Researcher: The target is the molybdenum cofactor carrier from a Gammaproteobacteria bacterium.

Target sequence: MLTKIVSGGQTGVDRGALDAALELDFDCGGWCPLGRRAEDGPIAVRYPLTESESPRYEPRTEQNIVDSDATLIITGGRLEGGTRLTLELALQQNKPCLVIDLRQPLEFDQIKNWLTALNISILNIAGPRESKQPGIAEKTQKLVVELLTLTTHSLTTGASPTF

Starting minibinder: DEVVRRLAERLGLSEEDARAIVERLRRRGMLVVLAPPPPLPGAGPVARETDDALYVISRDGRAQLLWANIPSAPLSPEEVARLLARYR

Folding the sequences together gives this model.
């Protein structure tokens, strides 16, 4: 059962995933570069990220893969740059990795069943930065809100205690 | 070569990048393979148009789903053993 979302805090998919988790009061975190670096400037403190020892993106990308049970890659185009690196690192670490292309019809059951079949608790979410695919942060936020709603019973629809 | 082409096609990679990934994984004792995804228990027929999914199989027999457009279960140990024998 999914309990936590992690990302690197970059614009685009990373930020959309964190915004979705925060919107639903769902546990989130992850590693970001030393200095909280991102393309839009230092990552806002409301995002509960841990700084790695390096200002480079690559070490925190690898750490997020290592510290999660699986990686979900969300993209609206070709896998390039840092997103391609994420794919390669997840495979090299023998970690489950699912790639979702938003240009195709989206099947939430595919993602939900993948999470359940592999008993994934901590999910790393990665994809292109906003400058590479404008609008991807908002699309990711909507996707992840829906995913979290479908994969958790009543936990995400309200902060109500169990009855 | 079929795996490289399908990896490139399915994930939007150049064939050069896909080949490099496959080669690096092979040096680590991991194989990228194509196999029909098993249906989920209790799931109805969903998509008959999808033929194969991409998996990474480690030397210890663990298989990781890399990509599929349909709901699918993990490969069984029997399926993994068959694929390891085929792909070496």
């Amino acid at each position: 059962m999914l309990t936590k979302i992690v990302s690197g805090g970059q614009t685009g998919v990373d930020r959309g995933a964190l915004d979705a988790a925060l919107e639903l009061d769902f546990d989130c975190g992850g590693w970001c570069p030393l200095g909280r670096r991102a393309e839009d400037g230092p990552i806002a403190v409301r995002y509960p990220l841990t700084e790695s020892e390096s200002p480079r993106y690559e070490p925190r990308t690898e750490q997020n893969i290592v510290d999660s049970d699986a990686t979900l890659i969300i993209t609206g185009g070709r896998l390039e740059g840092g997103t391609r690196l994420t794919l390669e690192l997840a495979l090299q670490q023998n970690k489950p990795c699912l790639v979702i292309d938003l240009r195709q019809p989206l099947e939430f059951d595919q993602i939900k069943n993948w999470l359940t079949a592999l008993n994934i608790s901590i999910l790393n979410i990665a994809g292109p930065r906003e400058s590479k695919q404008p609008g991807i942060a908002e699309k990711t936020q909507k996707l992840v809100v829906e995913l979290l709603t479908l994969t958790t019973h009543s936990l995400t629809t309200g902060a109500s205690p169990t009855f | 070569d079929e795996v490289v082409r399908r990896l490139a096609e399915r994930l939007g990679l150049s064939e050069e990048d896909a080949r490099a990934i496959v080669e690096r994984l092979r040096r680590r004792g991991m194989l990228v393979v194509l196999a029909p995804p098993p249906p989920l228990p209790g799931a109805g027929p969903v998509a008959r148009e999808t033929d194969d999914a991409l998996y990474v199989i480690s030397r210890d027999g663990r298989a990781q789903l890399l990509w599929a457009n349909i709901p699918s279960a993990p490969l069984s140990p029997e399926e993994v053993a068959r694929l390891l024998a085929r792909y070496r």

Modeller: All the structures and binding effects here, however plausible, are computed rather than measured.

Researcher: The binder's loop residue M30 rests against the target's Q92. What would you anticipate from M30->F?

Modeller: A large predicted decline. The variant has no reliable placement on the target. A rigid ring may not fit where flexible methionine does.

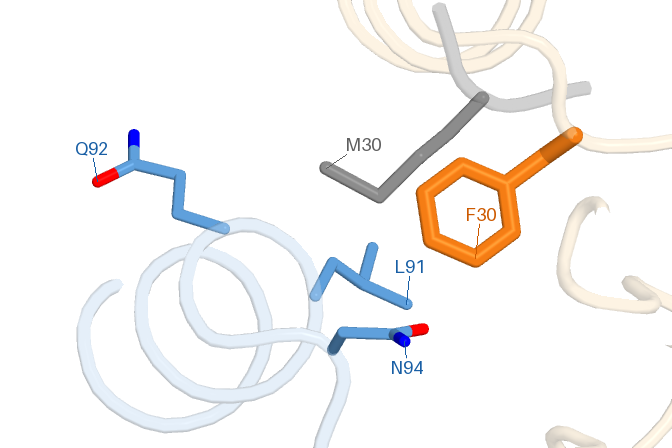
M30->F near the target's L91, Q92 and N94, with the old side chain gray, the new one orange and target residues blue. These views use one predicted model apiece and draw its polar contacts as dashes; the description keeps to bonds found in a majority of the models.

Researcher: I21, in the binder's second helix, packs against the target's E88. With I21->V, does the binder hold on any differently?

Modeller: Yes, it is predicted to lose much of its hold, and no clear pose emerges. Valine is only one carbon smaller, so that reach may matter for covering the target's helix.

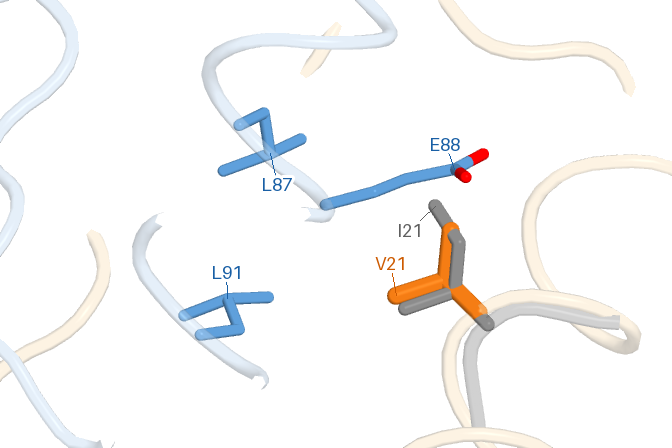
I21->V, overlaid on the earlier pose, near the target's L87, E88 and L91.

Researcher: The binder's loop residue P71 just grazes the target's N113. After P71->N, is binding more or less avid?

Modeller: Far less avid, the prediction suggests, with the placement uncertain. So faint a contact hardly explains that, but proline may be keeping the loop in shape.

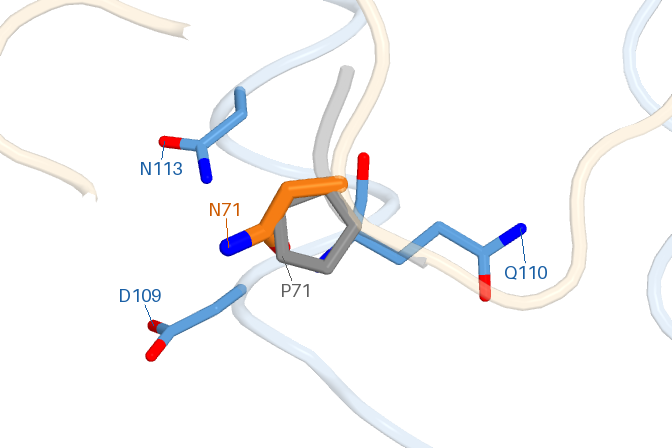
P71->N near the target's D109, Q110 and N113.

Researcher: The binder's L11 packs against the target's V99, its D17 forms a salt bridge with the target's R84, and its S58 brushes the target's N94. What do you expect from L11->F, D17->E and S58->E together?

Modeller: A steep drop in predicted binding, without a dependable pose. Glutamate keeps the charge at 17 but changes its reach, while the other substitutions add bulk or charge. Any of them could be responsible.

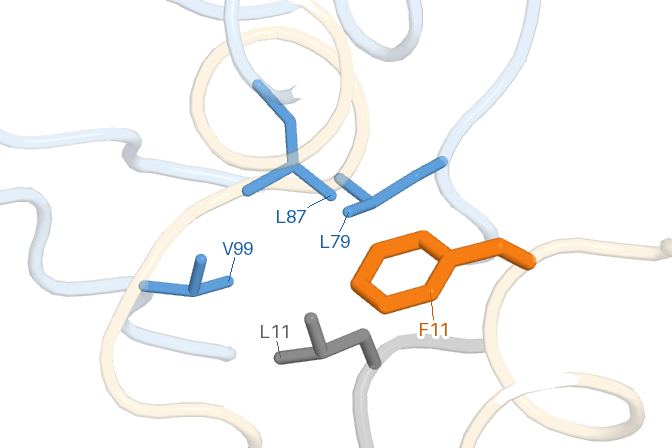
L11->F, overlaid on the earlier pose, near the target's L79, L87 and V99.

Researcher: Take the same L11 and D17, plus the binder's helical L25, which lies against the target's L91 and Q92. Do L11->M, D17->L and L25->I change its grip?

Modeller: Yes, the modelled grip is far weaker and the pose unresolved. Leucine cannot form the salt bridge with the target's R84, a plausible cost, though the other substitutions may contribute.

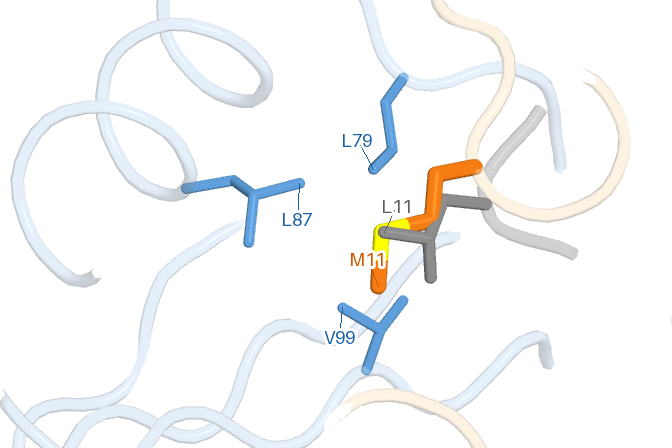
L11->M near the target's L79, L87 and V99.

Researcher: The binder's R24 pairs with the target's E88 but sits near its positive R84. In the binder's third strand, Q64 packs against the target's P96, and L65 skims its C97 and W114. Is binding more or less avid after R24->M, Q64->T and L65->P?

Modeller: More avid, by prediction, making this the best design so far. M24 meets the target's Q92, T64 reaches its L118, and P65 settles against its L98 and W114. The binder's W67 and A68 also gain packing on the target's D101 and L98, though some contacts go, including the backbone bond from binder G12 to target L79. Less charge repulsion and better nonpolar packing may both help, but no single substitution can take the credit.

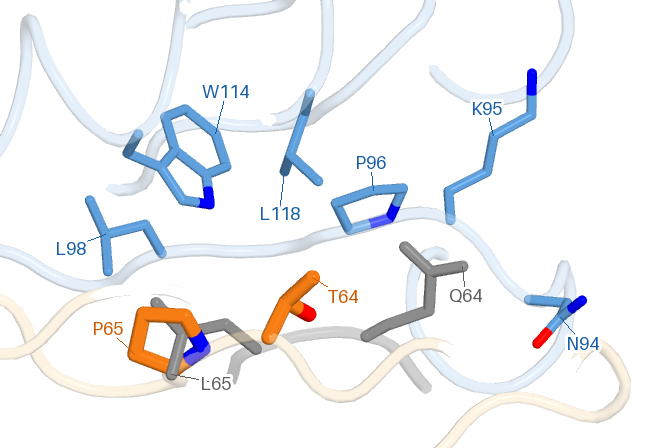
Q64->T and L65->P near the target's P96, L98, W114 and L118.

Researcher: With the binder's P65 now against the target's L98 and W114, what would P65->W do?

Modeller: Predicted binding declines sharply, and no convincing pose remains. Tryptophan is probably too large for this spot, and it also gives up proline's restraint on the backbone.

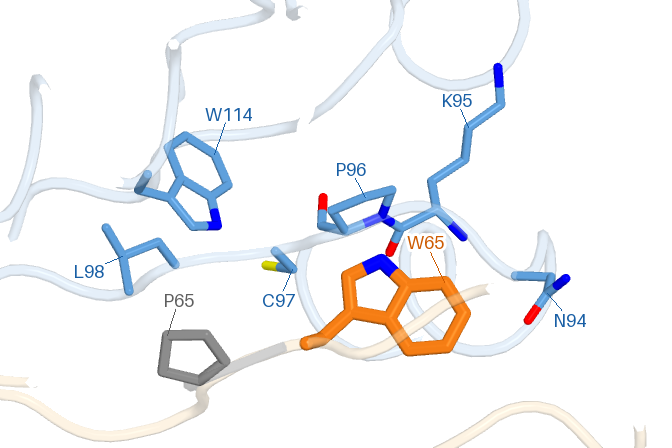
P65->W, overlaid on the earlier pose, near the target's P96, C97, L98 and W114.

Researcher: The binder's loop residue A68 nestles against the target's L98 and I100 and forms a backbone hydrogen bond with its V99. Does A68->R alter the hold?

Modeller: Yes, the computed hold is much weaker. Arginine makes a salt bridge with the target's D101 but approaches its positive R103. The binder shifts, and the backbone bond to V99 passes to the binder's W67. This nonpolar stretch of target strand seems to suit a small side chain.

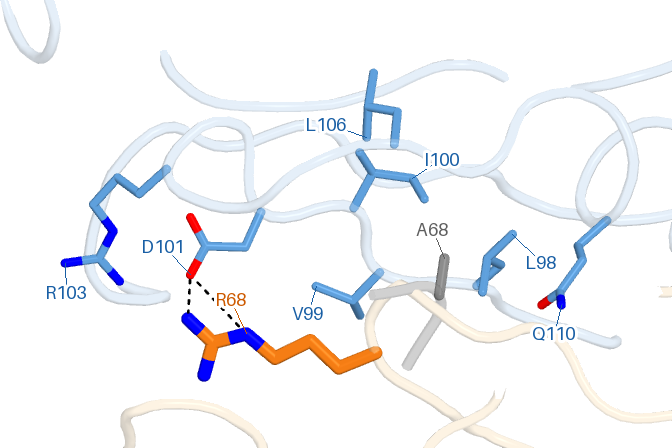
A68->R near the target's L98, V99, I100, D101 and R103.

Researcher: V56, in the binder's second strand, lightly touches the target's L91. Is binding more or less avid with V56->M?

Modeller: Much less avid in the prediction, with no trustworthy placement. Branched valine favors strands, so it may support the binder's sheet in a way that longer methionine cannot.

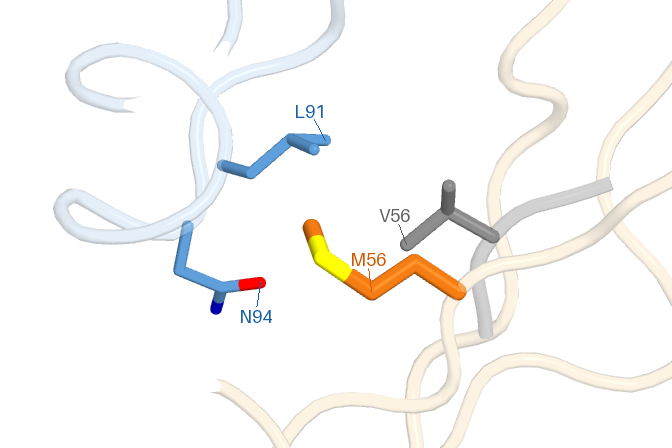
V56->M near the target's L91 and N94.

Researcher: The binder's loop residue P38 has no lasting contact with the target. What would you anticipate from P38->R?

Modeller: A predicted improvement, and it becomes the best design so far. Arginine makes no lasting contact either, and the binder's R59 leaves the target's N94. The contacts don't explain the gain.

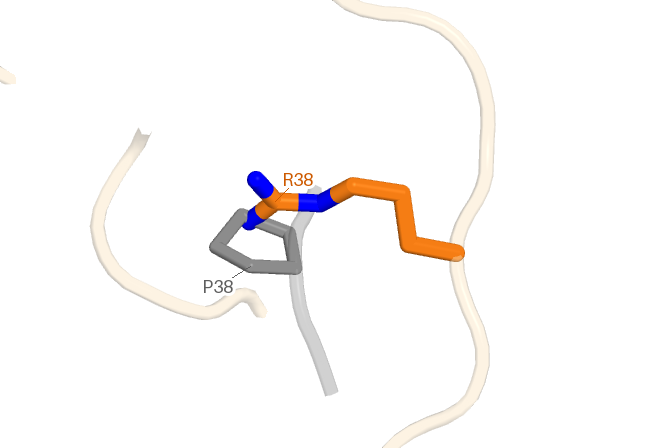
P38->R, with the earlier binder overlaid on the new pose and no target residue near enough to show.

Researcher: The binder's loop residue S72 hydrogen-bonds to the target's Q110 through both backbone and side chain. Does S72->G make a difference?

Modeller: Yes, a large loss of hold is predicted. Glycine loses touch with the target, and the binder's G12 drops its bond to the target's R78, though binder L40 gains target N113. Removing the hydroxyl and freeing the backbone may loosen the loop.

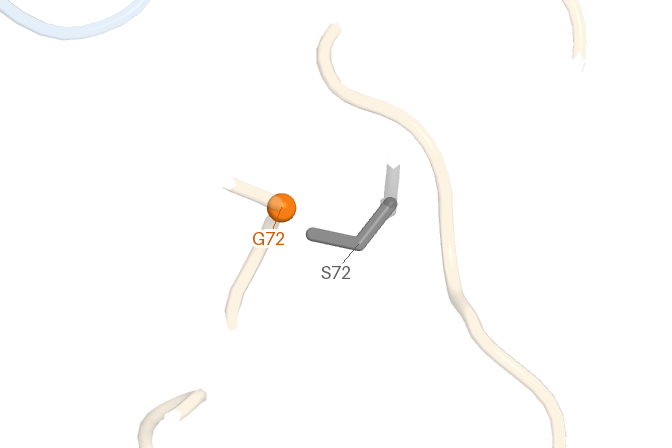
S72->G, with the earlier binder overlaid on the new pose and no target residue in view.

Researcher: L11, in the binder's first helix, now packs against the target's L79 and V99, with a backbone bond to L79. Is binding more or less avid after L11->F alone?

Modeller: Far less avid, as modelled. The ring keeps those contacts and adds the target's L87, so the contacts don't account for the drop. Touching more of the target need not mean a better fit.

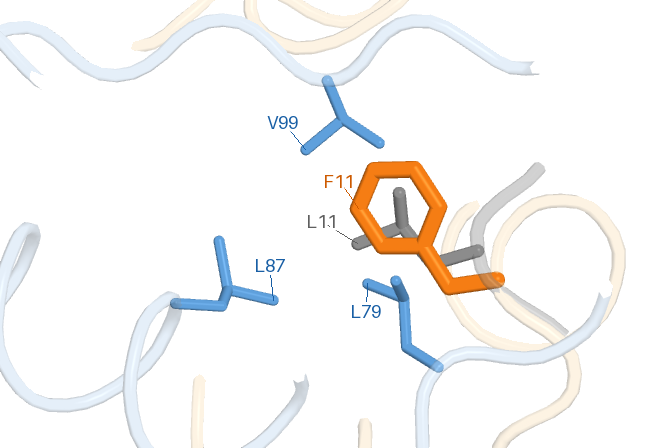
L11->F near the target's L79, L87 and V99.

Researcher: The binder's M24 lies against the target's Q92, its M30 now against the target's N94, and its strand residue A53 has no regular contact. What do you expect from M24->A, M30->F and A53->F?

Modeller: A large predicted decline, with no settled pose. M30->F fared similarly alone, which makes it a suspect, but shortening M24 or enlarging A53 could also hurt.

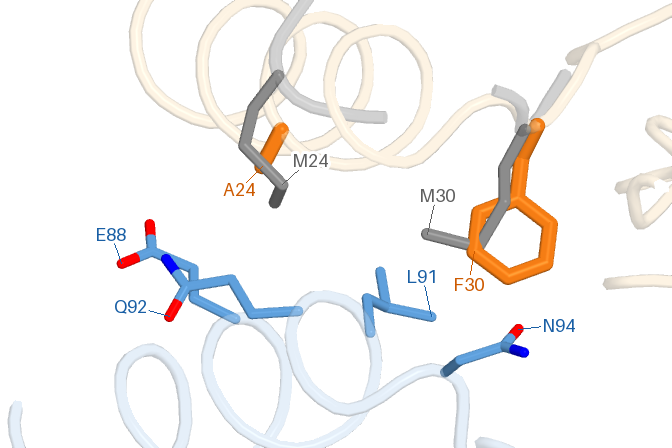
M30->F and M24->A, overlaid on the earlier pose, near the target's E88, L91, Q92 and N94.

Researcher: S58, in the binder's second strand, only brushes the target's N94. Does S58->H change how it holds on?

Modeller: Yes, it is predicted to hold on better, and this is now the best design so far. Histidine both packs against N94 and hydrogen-bonds to it, as the binder's M30 lets go of that residue. The binder's T64 also gains the target's P96, and its N69 bonds to the backbone of the target's Q104. A polar ring probably suits the asparagine, offering reach that serine lacks.

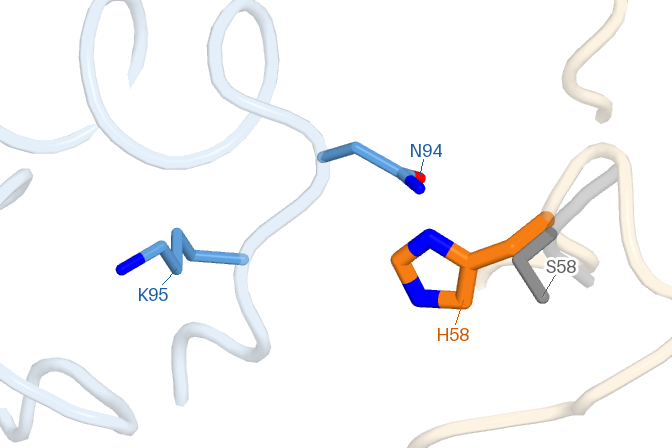
S58->H near the target's N94 and K95.

Researcher: In this design the binder's S72 only grazes the target's Q110. Is binding more or less avid with S72->G here?

Modeller: Much less avid, the prediction says. Glycine makes no stable contact, although the binder's N69 picks up the target's I100. With so little contact to lose, added loop flexibility seems a likelier cause than a missing hydrogen bond.

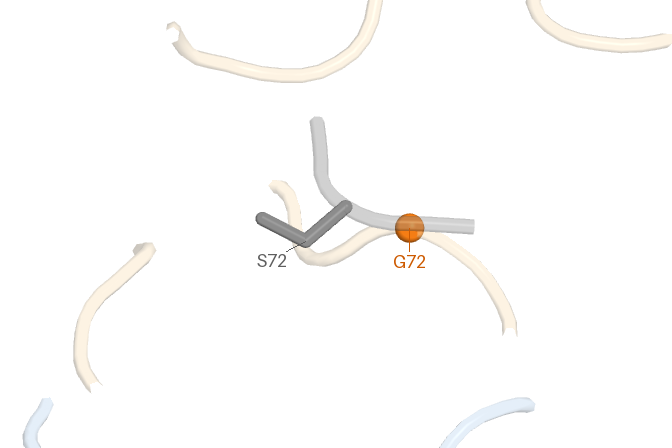
S72->G, with no target residue close enough to show.

Researcher: In the same binder loop, I70 makes faint contact with the target's Q110. What would you anticipate from I70->Y?

Modeller: A steep decline in computed binding. Y70 bonds to Q110 through its backbone, but the binder's W67 and N69 lose their packing on the target's D101, and N69 its bond to the target's Q104. The larger ring may pull the loop out of position.

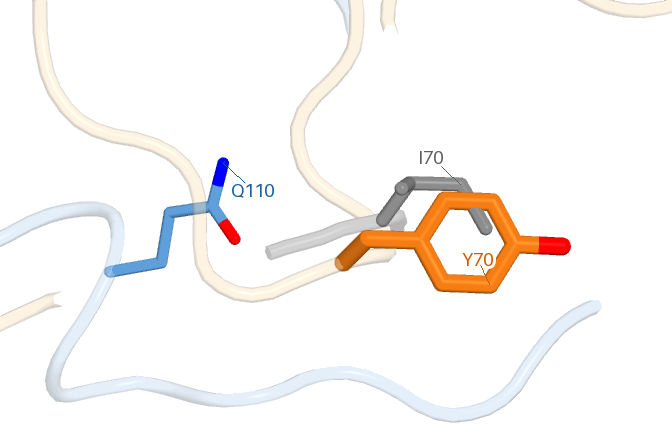
I70->Y near the target's Q110.

Researcher: The binder's L11 sits against the target's L79 and V99, its G12 backbone bonds to the target's R78, and its S72 grazes the target's Q110. Do L11->F, G12->E and S72->G together alter the hold?

Modeller: Yes, the predicted hold is weaker. F11 keeps the packing but loses the backbone bond to L79. E12 keeps the R78 bond, packs against R78 and forms a salt bridge with the target's R103, while the G72 backbone bonds to Q110. The other two substitutions each cost more alone, so glutamate may partly compensate by pairing with this positive patch.

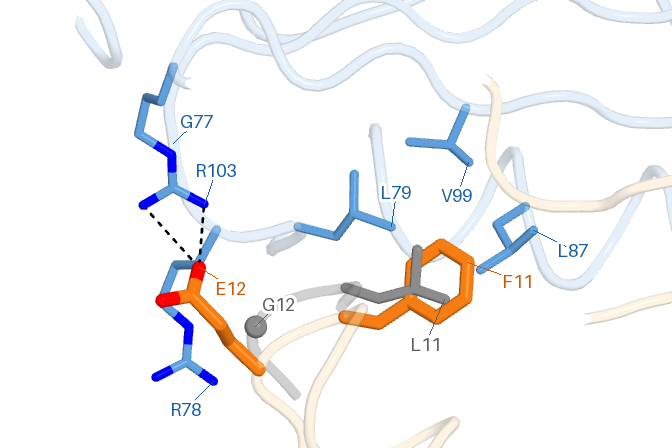
L11->F and G12->E near the target's R78, L79, V99 and R103.

Researcher: From the same L11 and G12 contacts, take L11->F and G12->E with D52->L, at a binder loop position without regular target contact. Is binding more or less avid?

Modeller: Apparently neither: predicted binding is about unchanged, so the substitutions are not kept. F11 still packs against the target's L79 and V99, and E12 meets its R78 and pairs with its R103, but both lose their backbone bonds. L52 makes no lasting contact. Keeping S72 may explain the edge over the previous variant, though D52->L also differs.

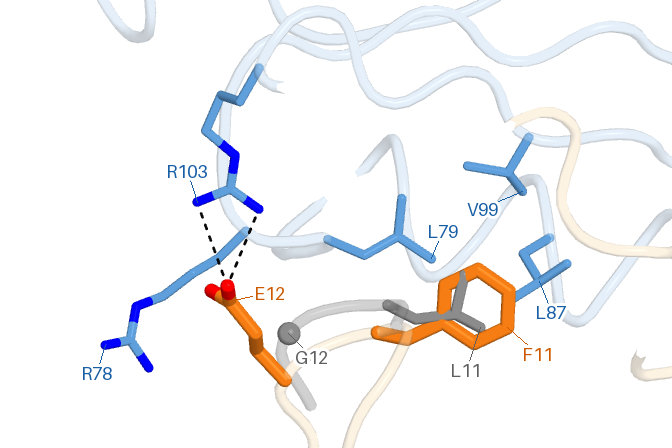
L11->F and G12->E near the target's R78, L79, L87, V99 and R103.

Researcher: Which design comes out best overall?

Modeller: The one carrying R24->M, P38->R, S58->H, Q64->T and L65->P. It is predicted to bind far better than the start, with a confidently modelled interface.

Final sequence: DEVVRRLAERLGLSEEDARAIVEMLRRRGMLVVLAPPRPLPGAGPVARETDDALYVIHRDGRATPLWANIPSAPLSPEEVARLLARYR

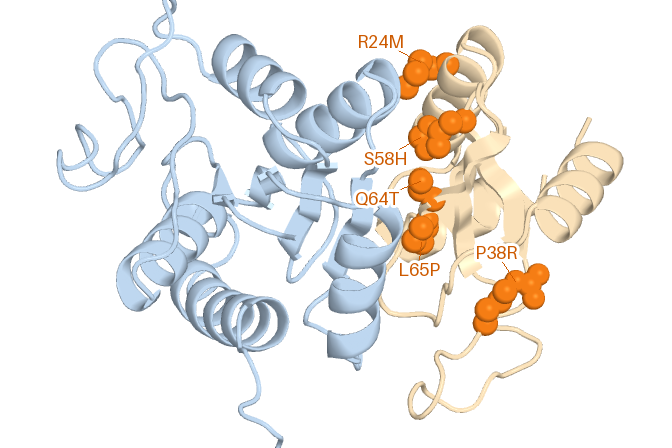
The final complex, with the target pale blue, the binder pale orange and side chains that differ from the start as orange spheres.

Researcher: What does this target want from a binder?

Modeller: The predictions favor a close fit along the target's strand from L98 to D101. Binder residues 66 and 68 make backbone bonds with the target's V99, and compact P65 and A68 cover its L98, W114 and I100. Alongside, the binder's T64 packs against the target's P96 and L118, and W67 and N69 meet its D101.

Against the target's helix from R84 to Q92, the favored design places an acidic D17 by R84, with nonpolar L13, I21, M24, L25 and V56 supplying packing. The binder's L11 covers the target's L79 and V99, and a polar ring at binder position 58 suits the target's N94. Arginine is favored over proline at binder position 38, for no evident reason at the interface.

In the binder, the predictions argue against extra bulk at 30, 56, 65, 68 and 70, phenylalanine at 11 on its own, shortening I21, replacing P71 with asparagine and putting glycine at 72. A new salt bridge or added contact is no guarantee of better predicted binding.